Working through mutations in a nanobody against a TRM5-family methyltransferase

The surface that the binder covers combines one face of a helix with the loops beside it. The helical part offers a positive charge, some acidic residues and a greasy strip. The loops offer polar side chains and exposed backbone, and so places for hydrogen bonds. The target is a putative methyltransferase (TRM5, TRMT5) from Nitrososphaerota, and the chain used may be only one domain of it. The binder is a nanobody, a single antibody domain that makes contact mainly through three loops, CDR1, CDR2 and CDR3. Every structure and every outcome below was computed, not measured in a laboratory.

Target sequence: MRISELVNDGEIIVNMFGGIGMFSIIAAKKKKCTVYNIDINPDAAKFCQKNIAINKLTGNVISIHGDVSDVIRNKLESKSDRTLMLLPEKSDEFLNLAILTAKNNGIIHYYSHIHADKKSDAAKLSEQHYLEVAPVKSTILGSKIVRPVGPRFYQTVVDIKIEQ
Starting nanobody: QVQLQESGGGLVQPGGSLRLSCAASGFTDDILFYRWYRQAPGEEREFVAFIQRNGGRTNYADSVKGRFTISRDNGKNTLYLQMNSLKPEDTAVYFCVANDISGKSSWGQGTQVTVSS

Predicted complex (target, then binder):
């Protein structure tokens, strides 16, 4: 899995919309990282706890049932080496919160949906979209198409470093 | 809703200093961070400085690093920009900006800074 290959041992990771914990668990199986898996749905958080219990982890996953804004504001300001925004439709709305939880030089994986007439343009268009909405100085480390989601419609990820 | 009011602009000679203030009023509990932007005549708005609401992370445009300092007064909902070693290139309208939890930005009306040789 791409994100798990990018994670380093010792990282603190915030998964803002973690669901049942699939990304969080995959990262913590491979690396000695700590992942805060946040979801507002109590059933998702409960299943995340079950998934943690049945997996042999090298790192650690902490399942938190809560509103992501409350969790970050109360416990996780400026704590994250890496922040996952895995709901493409929520990324614009929650970008300010992702920036709040990031450390200096922290990384954000910014997922979005992008319309592109050519598939080959979708990653670049998602970078342009990020730059339009970004409220702070940041460096784009790269971008990729994750998958198509319809005709001329793509899920993308932009990898961002929040500069000091 | 948040209201922002800048003050402290004016005319200053090159090498001089000014301190800009931005008073925030209204509902400020959901503000996550503040920024300063500036706009010179005929130019686009340019990022100047950033501060998290609790004073943690600060960030500056390269053109102002070492000369400008952003800060907050914890008790007065007031944002500051200390501008030292001013240059003619710093001439602009300076805007205070607040960013909230919902992704919205609130802008002040701006204050003019003129650095004249």
């Amino acid at each position: 899995m791409r994100i798990s290959e990018l994670v380093n041992d010792g990282e603190i990771i915030v998964n803002m919309f973690g669901g049942i914990g699939m990304f969080s668990i995959i990262a913590a199986k491979k690396k000695k990282c700590t992942v805060y898996n946040i979801d507002i749905n109590p059933d998702a958080a409960k299943f995340c706890q079950k998934n943690i219990a049945i997996n042999k982890l090298t790192g650690n996953v902490i399942s938190i049932h809560g509103d992501v804004s409350d969790v970050i504001r109360n416990k996780l300001e400026s704590k994250s080496d890496r922040t996952l925004m895995l709901l493409p439709e929520k990324s614009d709305e929650f970008l300010n919160l992702a920036i709040l939880t990031a450390k200096n030089n922290g990384i954000i994986h910014y997922y979005s949906h992008i319309h592109a007439d050519k598939k080959s343009d979708a990653a670049k268009l998602s970078e342009q979209h990020y730059l339009e909405v970004a409220p702070v100085k940041s460096t784009i480390l790269g971008s990729k198409i994750v998958r198509p989601v319809g005709p001329r419609f793509y899920q993308t990820v932009v990898d961002i470093k929040i500069e000091q | 809703q948040v209201q922002l009011q800048e003050s402290g602009g004016g005319l200053v000679q090159p090498g001089g200093s000014l301190r800009l203030s931005c008073a925030a009023s209204g509902f400020t509990d959901d503000i996550l961070f503040y920024r300063w932007y500036r706009q010179a005549p005929g130019e686009e708005r340019e990022f100047v400085a950033f501060i998290q609401r609790n004073g943690g992370r600060t960030n500056y445009a390269d053109s102002v690093k070492g000369r400008f300092t952003i800060s907050r007064d914890n008790g007065k909902n007031t944002l500051y920009l200390q501008m030292n070693s001013l240059k003619p290139e710093d001439t602009a309208v300076y805007f205070c900006v607040a960013n909230d939890i919902s992704g919205k930005s609130s802008w002040g009306q701006g204050t003019q800074v003129t650095v004249s040789s």

Residues are numbered sequentially along each chain. In the starting model, CDR1 lays the binder's L32 and F33 over the target's helical residues, among them N96, while R35 reaches the loop at P135. CDR2 supplies Q52, N54, R57 and N59, which hydrogen-bond around the target's E77, S78, L100, A102 and Q164. CDR3 places D100 against N96 and I101 against R73. Each step below mutates the best design so far, called the incumbent, and is compared with it.

Step 1. Two mutations come together: T58→I in CDR2 and S102→R in CDR3. Both old residues sit at the edge of the interface, T58 only grazing the target's Q164 and S102 only grazing E93. The pair is predicted to stabilize the complex, so it is carried forward. In the new model the backbone of I58 hydrogen-bonds to Q164, R102 still makes only slight contact with E93, and the neighbouring R57 gains a hydrogen bond to N104. Placing a positive charge near acidic E93 may help, but the two mutations were not separated.

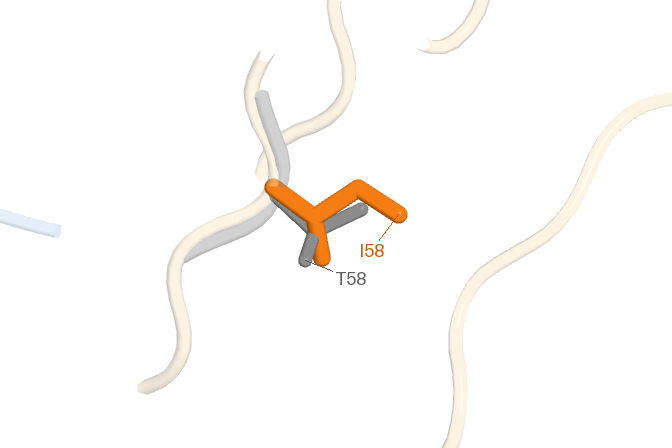
Close-up of T58→I, with the old side chain in gray and the new one in orange; no target residue is close enough to be drawn. These views use one predicted model apiece and draw its polar contacts as dashes; only those that persist from model to model count as bonds in the text.

Step 2. The mutation is R35→I in CDR1. R35 uses its side chain to hydrogen-bond to the backbone of the target's P135, and it also rests against that proline. Predicted binding is reduced, and the incumbent stays. The model of the mutant is too uncertain for its contacts to be read. A likely reason is that isoleucine, being nonpolar, cannot replace the arginine's hydrogen bond.

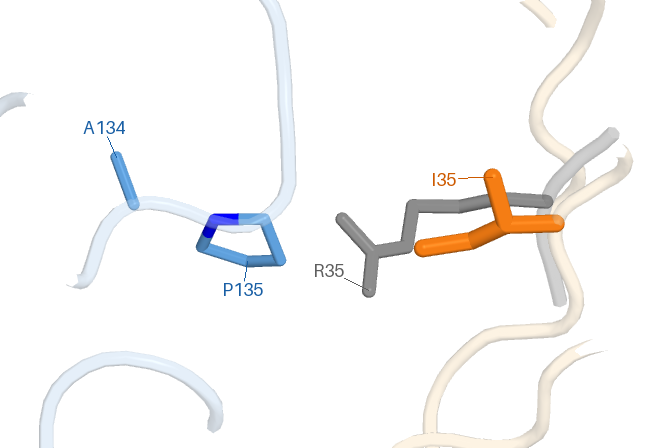
Close-up of R35→I beside the target's A134 and P135.

Step 3. Two mutations again: F33→Y in CDR1 and R57→T in CDR2. F33 lies against the target's N96 and P135. R57 is the busier residue, with hydrogen bonds to the backbone of I99 and A102 and to N104, plus contact with I162. The pair is predicted to destabilize the complex strongly, and the incumbent stays. Once more the modelled pose is too unsure to interpret. Threonine is shorter than arginine and uncharged, so it probably cannot reach as many partners, but the share of the loss due to F33→Y is unknown.

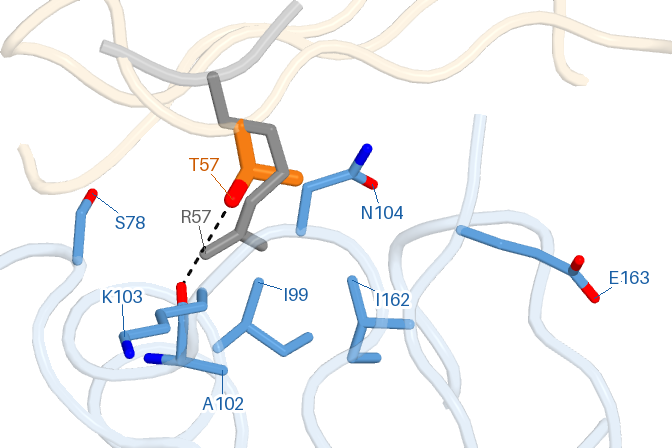
Close-up of R57→T among the target's S78, I99, A102, K103, N104, I162 and E163.

Step 4. The mutation is Q52→T in CDR2. Q52 hydrogen-bonds to the target's S78 and packs against L100. This change is predicted to stabilize the complex by a large margin, and T52 joins the incumbent. T52 keeps the contact with L100 but not the bond to S78. Elsewhere, the backbone of G103 now pairs with that of E93, while two salt bridges disappear from the model, D30 with R73 and R53 with E77. Such a mixed ledger does not explain so large a gain; a smaller side chain may simply fit this spot better.

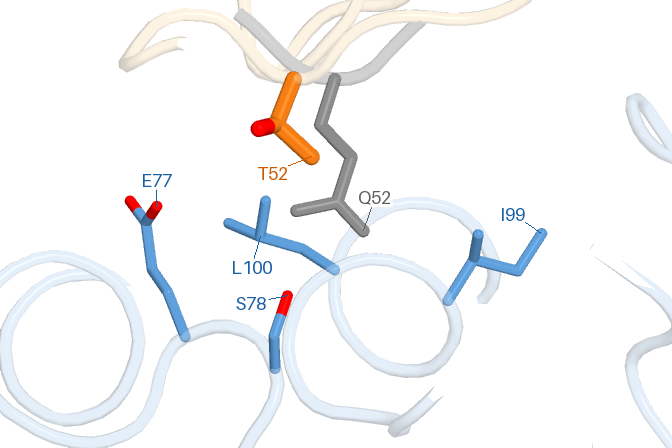
Close-up of Q52→T near the target's E77, S78, I99 and L100.

Step 5. The mutation is N54→S, also in CDR2. N54 hydrogen-bonds to the target's E77. Predicted binding is improved, and S54 is carried forward. The serine keeps the hydrogen bond to E77. Around it, T52 now bonds to E77 and packs on it as well, and R57 gains a bond to the backbone of L100 while giving up its packing on N104. The likely lesson is that a small polar side chain is enough to serve E77 here.

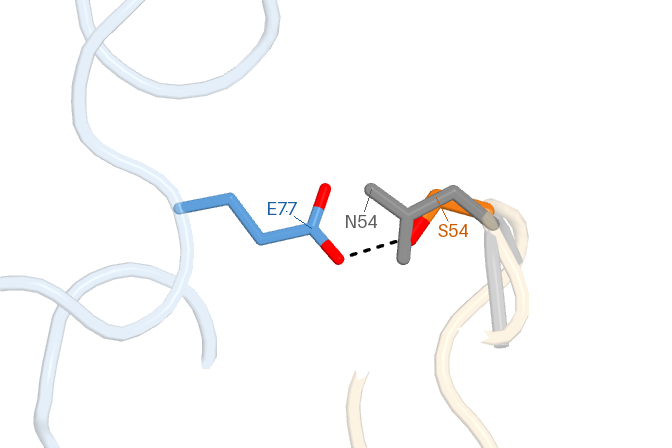
Close-up of N54→S facing the target's E77.

Step 6. The mutation is I101→V in CDR3. I101 packs against the target's R73. Predicted binding is unchanged, so the incumbent keeps its isoleucine. V101 rests on R73 just as I101 did. Both side chains are compact and nonpolar, which probably makes them interchangeable at this position.

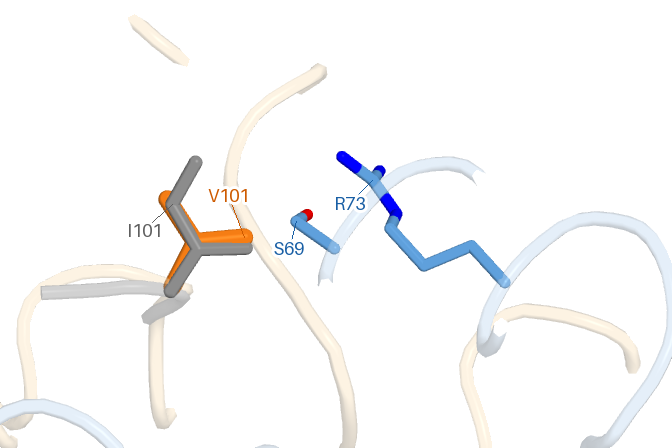
Close-up of I101→V near the target's S69 and R73.

Step 7. The mutation is D30→E in CDR1. In the starting model D30 formed a salt bridge with the target's R73, but in the incumbent it has no steady contact with the target. The swap makes no real difference to predicted binding, and D30 stays. E30 has no steady contact either. It carries the same negative charge on a slightly longer side chain, so a neutral result is unsurprising.

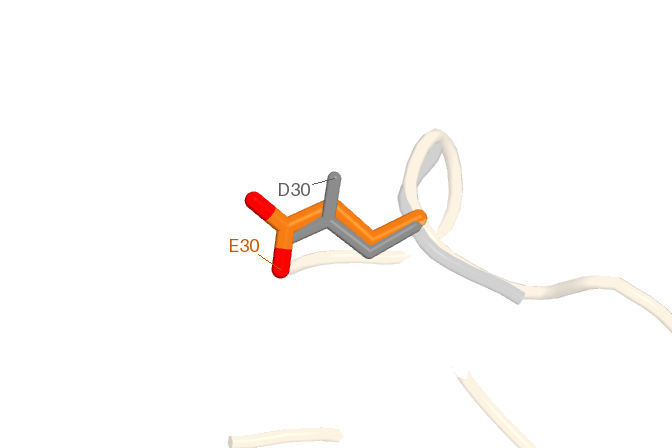
Close-up of D30→E; no target residue is close enough to be drawn.

Step 8. The mutation is N59→L in CDR2. The side chain of N59 hydrogen-bonds to the backbone of the target's Q164 and also packs on that residue. The leucine is predicted to destabilize the complex, and the incumbent stays. L59 still packs on Q164 but has lost the hydrogen bond, and R57 drops its own bonds to the backbone of L100 and Q164. Leucine has no polar group to offer, so it probably cannot satisfy the exposed backbone here.

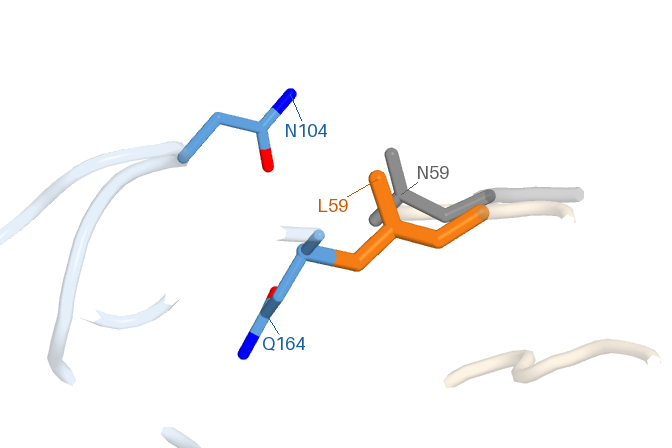
Close-up of N59→L near the target's N104 and Q164.

Step 9. The mutation is T52→R in CDR2, at the position changed in step 4. T52 hydrogen-bonds to the target's E77 and packs on E77 and L100. An arginine could in principle pair with the acidic E77; does that pay? Predicted binding is strongly reduced, and the incumbent stays. R52 does form the salt bridge with E77, along with hydrogen bonds to S78 and the backbone of L100. Meanwhile R57 loses its bonds to those same two residues, and N99 no longer packs on N96. The larger side chain probably displaces contacts that were already working.

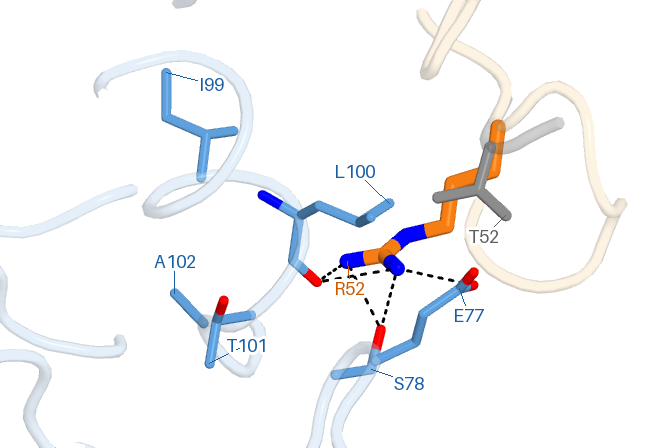
Close-up of T52→R among the target's E77, S78, I99, L100, T101 and A102.

Step 10. Two mutations together: G56→A in CDR2 and I101→V in CDR3, the second already seen alone in step 6. G56 lies at the margin, only just reaching the target's E77, and I101 packs on R73. Predicted binding is unchanged, and neither mutation is kept. A56 and V101 repeat the contacts of the residues they replace, although N99 no longer packs on N96. Both changes are small and nonpolar, which fits a neutral result.

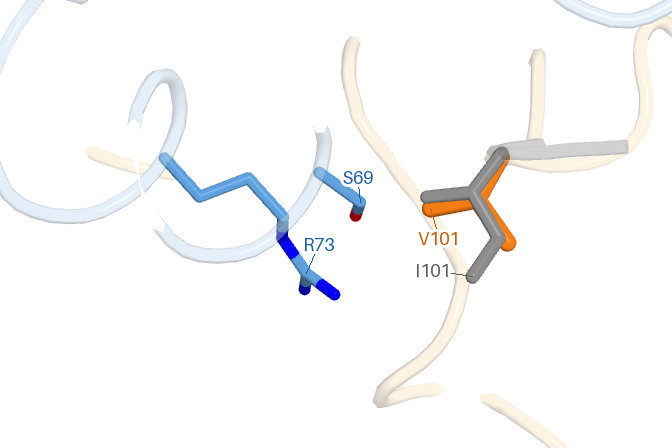
Close-up of I101→V, here combined with G56→A, near the target's S69 and R73.

Step 11. The mutation is K104→R in CDR3. K104 hydrogen-bonds to the target's N96 through its backbone, not its side chain. The complex is predicted to be about as stable as before, so the lysine stays. R104 makes the same backbone bond. Since the side chain is not part of that contact and its positive charge is kept, little would be expected to change.

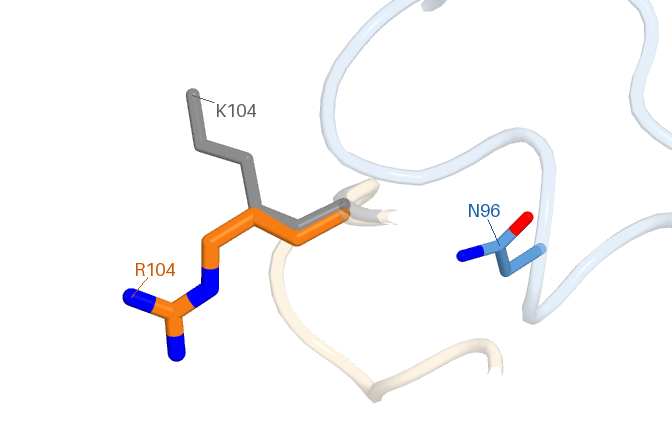
Close-up of K104→R next to the target's N96.

Step 12. The mutation is G56→A, now on its own. As in step 10, G56 only just reaches the target's E77. Predicted binding again does not move, and the glycine stays. A56 has the same marginal contact. One small nonpolar group at the rim probably adds too little to matter.

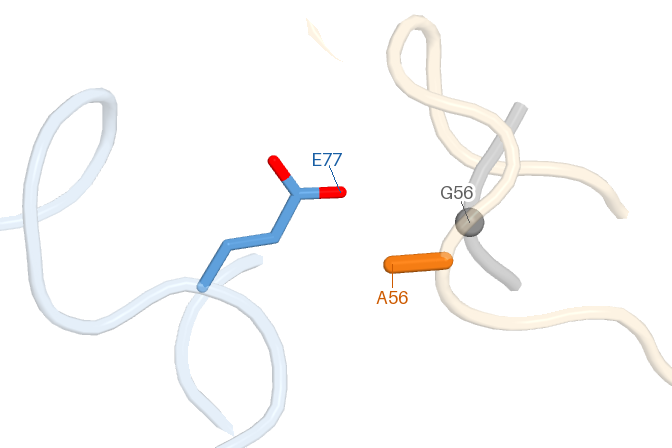
Close-up of G56→A near the target's E77.

Step 13. The mutation is T52→H, a third replacement tried at this CDR2 position. T52 still has its hydrogen bond to the target's E77 and its packing on E77 and L100. The histidine is predicted to destabilize the complex strongly, and the incumbent stays. H52 bonds to S78 and packs on S78 and L100, but its link to E77 is gone. S54 also loses its bond to E77, and R57 loses those to S78 and the backbone of L100. As with arginine, the ring is probably too large for the space threonine fills.

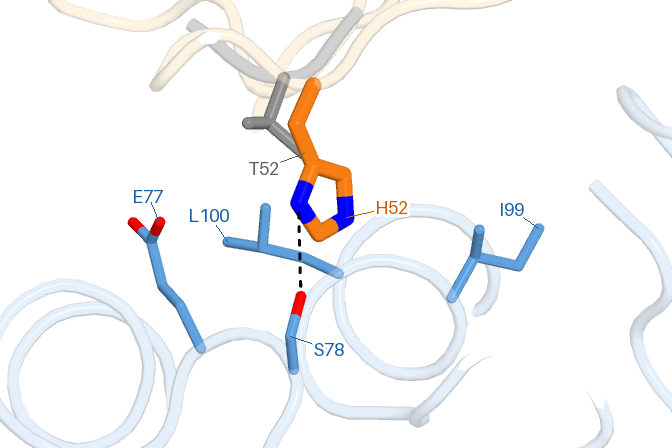
Close-up of T52→H among the target's E77, S78, I99 and L100.

Step 14. The mutation is I101→Y in CDR3. I101 packs on the target's R73, and an aromatic ring might be expected to cover more surface. Predicted binding is strongly reduced, and the isoleucine stays. Y101 does touch both R73 and L97, yet N99 loses its packing on N96 and K104 its backbone bond to the same residue. The bulkier ring probably pushes the rest of the loop out of place.

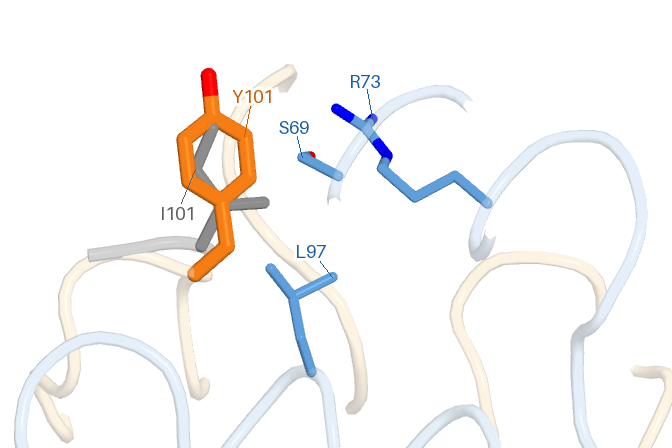
Close-up of I101→Y near the target's S69, R73 and L97.

Step 15. Two CDR2 mutations come together: T52→V and R57→L. T52 bonds to the target's E77 and packs on E77 and L100. R57 bonds to S78 and to the backbone of I99, L100, A102 and Q164. The pair is predicted to destabilize the complex by a wide margin, and the incumbent stays. The whole pose shifts: V52 has only slight contact, L57 packs on N104 and I162, and S54 loses its bond to E77. Salt bridges from D30 to R73 and from R53 to E77 appear without making up the loss. Both new side chains are nonpolar and cannot replace the lost hydrogen bonds, though the pair does not show which mutation costs more.

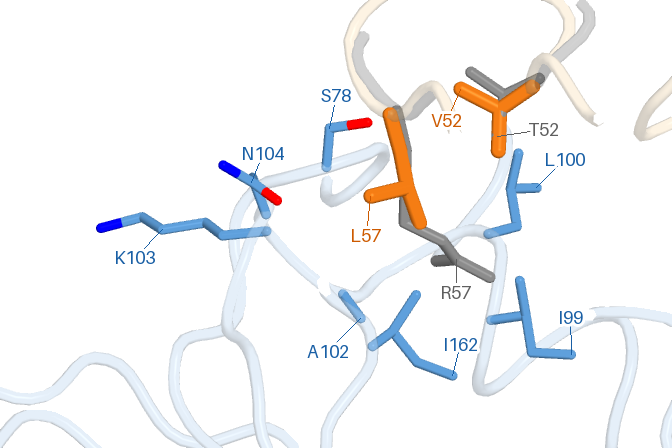
Close-up of T52→V and R57→L, with the old binder laid onto the new pose, near the target's S78, I99, L100, A102, K103, N104 and I162.

The best design overall is therefore the incumbent from step 5. It carries T58→I, S102→R, Q52→T and N54→S, and it is predicted to bind far better than the starting nanobody.

Final nanobody: QVQLQESGGGLVQPGGSLRLSCAASGFTDDILFYRWYRQAPGEEREFVAFITRSGGRINYADSVKGRFTISRDNGKNTLYLQMNSLKPEDTAVYFCVANDIRGKSSWGQGTQVTVSS

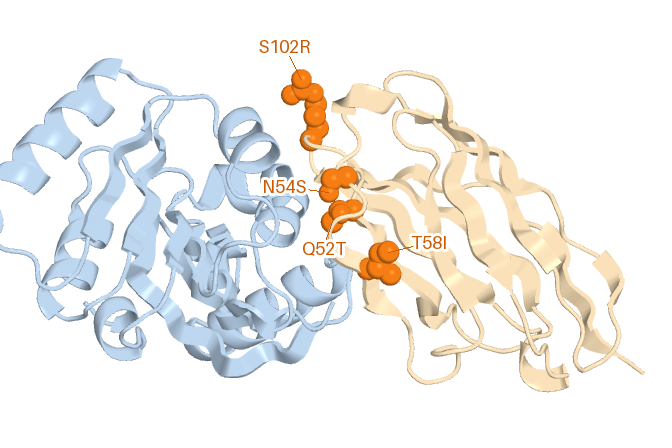
The whole final complex, with the target in pale blue, the binder in pale orange, and the side chains that differ from the start as orange spheres.

What does this target want from a binder? The predictions favor a CDR2 that is small and polar where it meets E77. At position 52, threonine is preferred to glutamine, arginine and histidine, so extra size seems costly even when it brings new bonds. Valine also fared badly there, but only alongside R57→L. At position 54, serine is favored over asparagine.

Around this small patch, the interface needs side chains that can hydrogen-bond to exposed target backbone. N59 does this at Q164 and R35 at P135, and a nonpolar replacement at either is predicted to weaken binding. R57 reaches several backbone positions at once and looks just as important, but both of its replacements were tested with a second mutation, so the case for it is strong rather than settled.

In CDR3, position 101 favors a compact nonpolar residue against R73: isoleucine and valine are equivalent, and tyrosine is disfavored. K104 works through its backbone, so arginine serves equally well. In CDR1, L32 and F33 cover the helix in the model, but L32 was never varied and F33 only as part of a pair. Positions 30 and 56 tolerated the conservative changes tried. The predictions advise against bulk at 52 and 101, and against giving up polar groups at 35 and 59.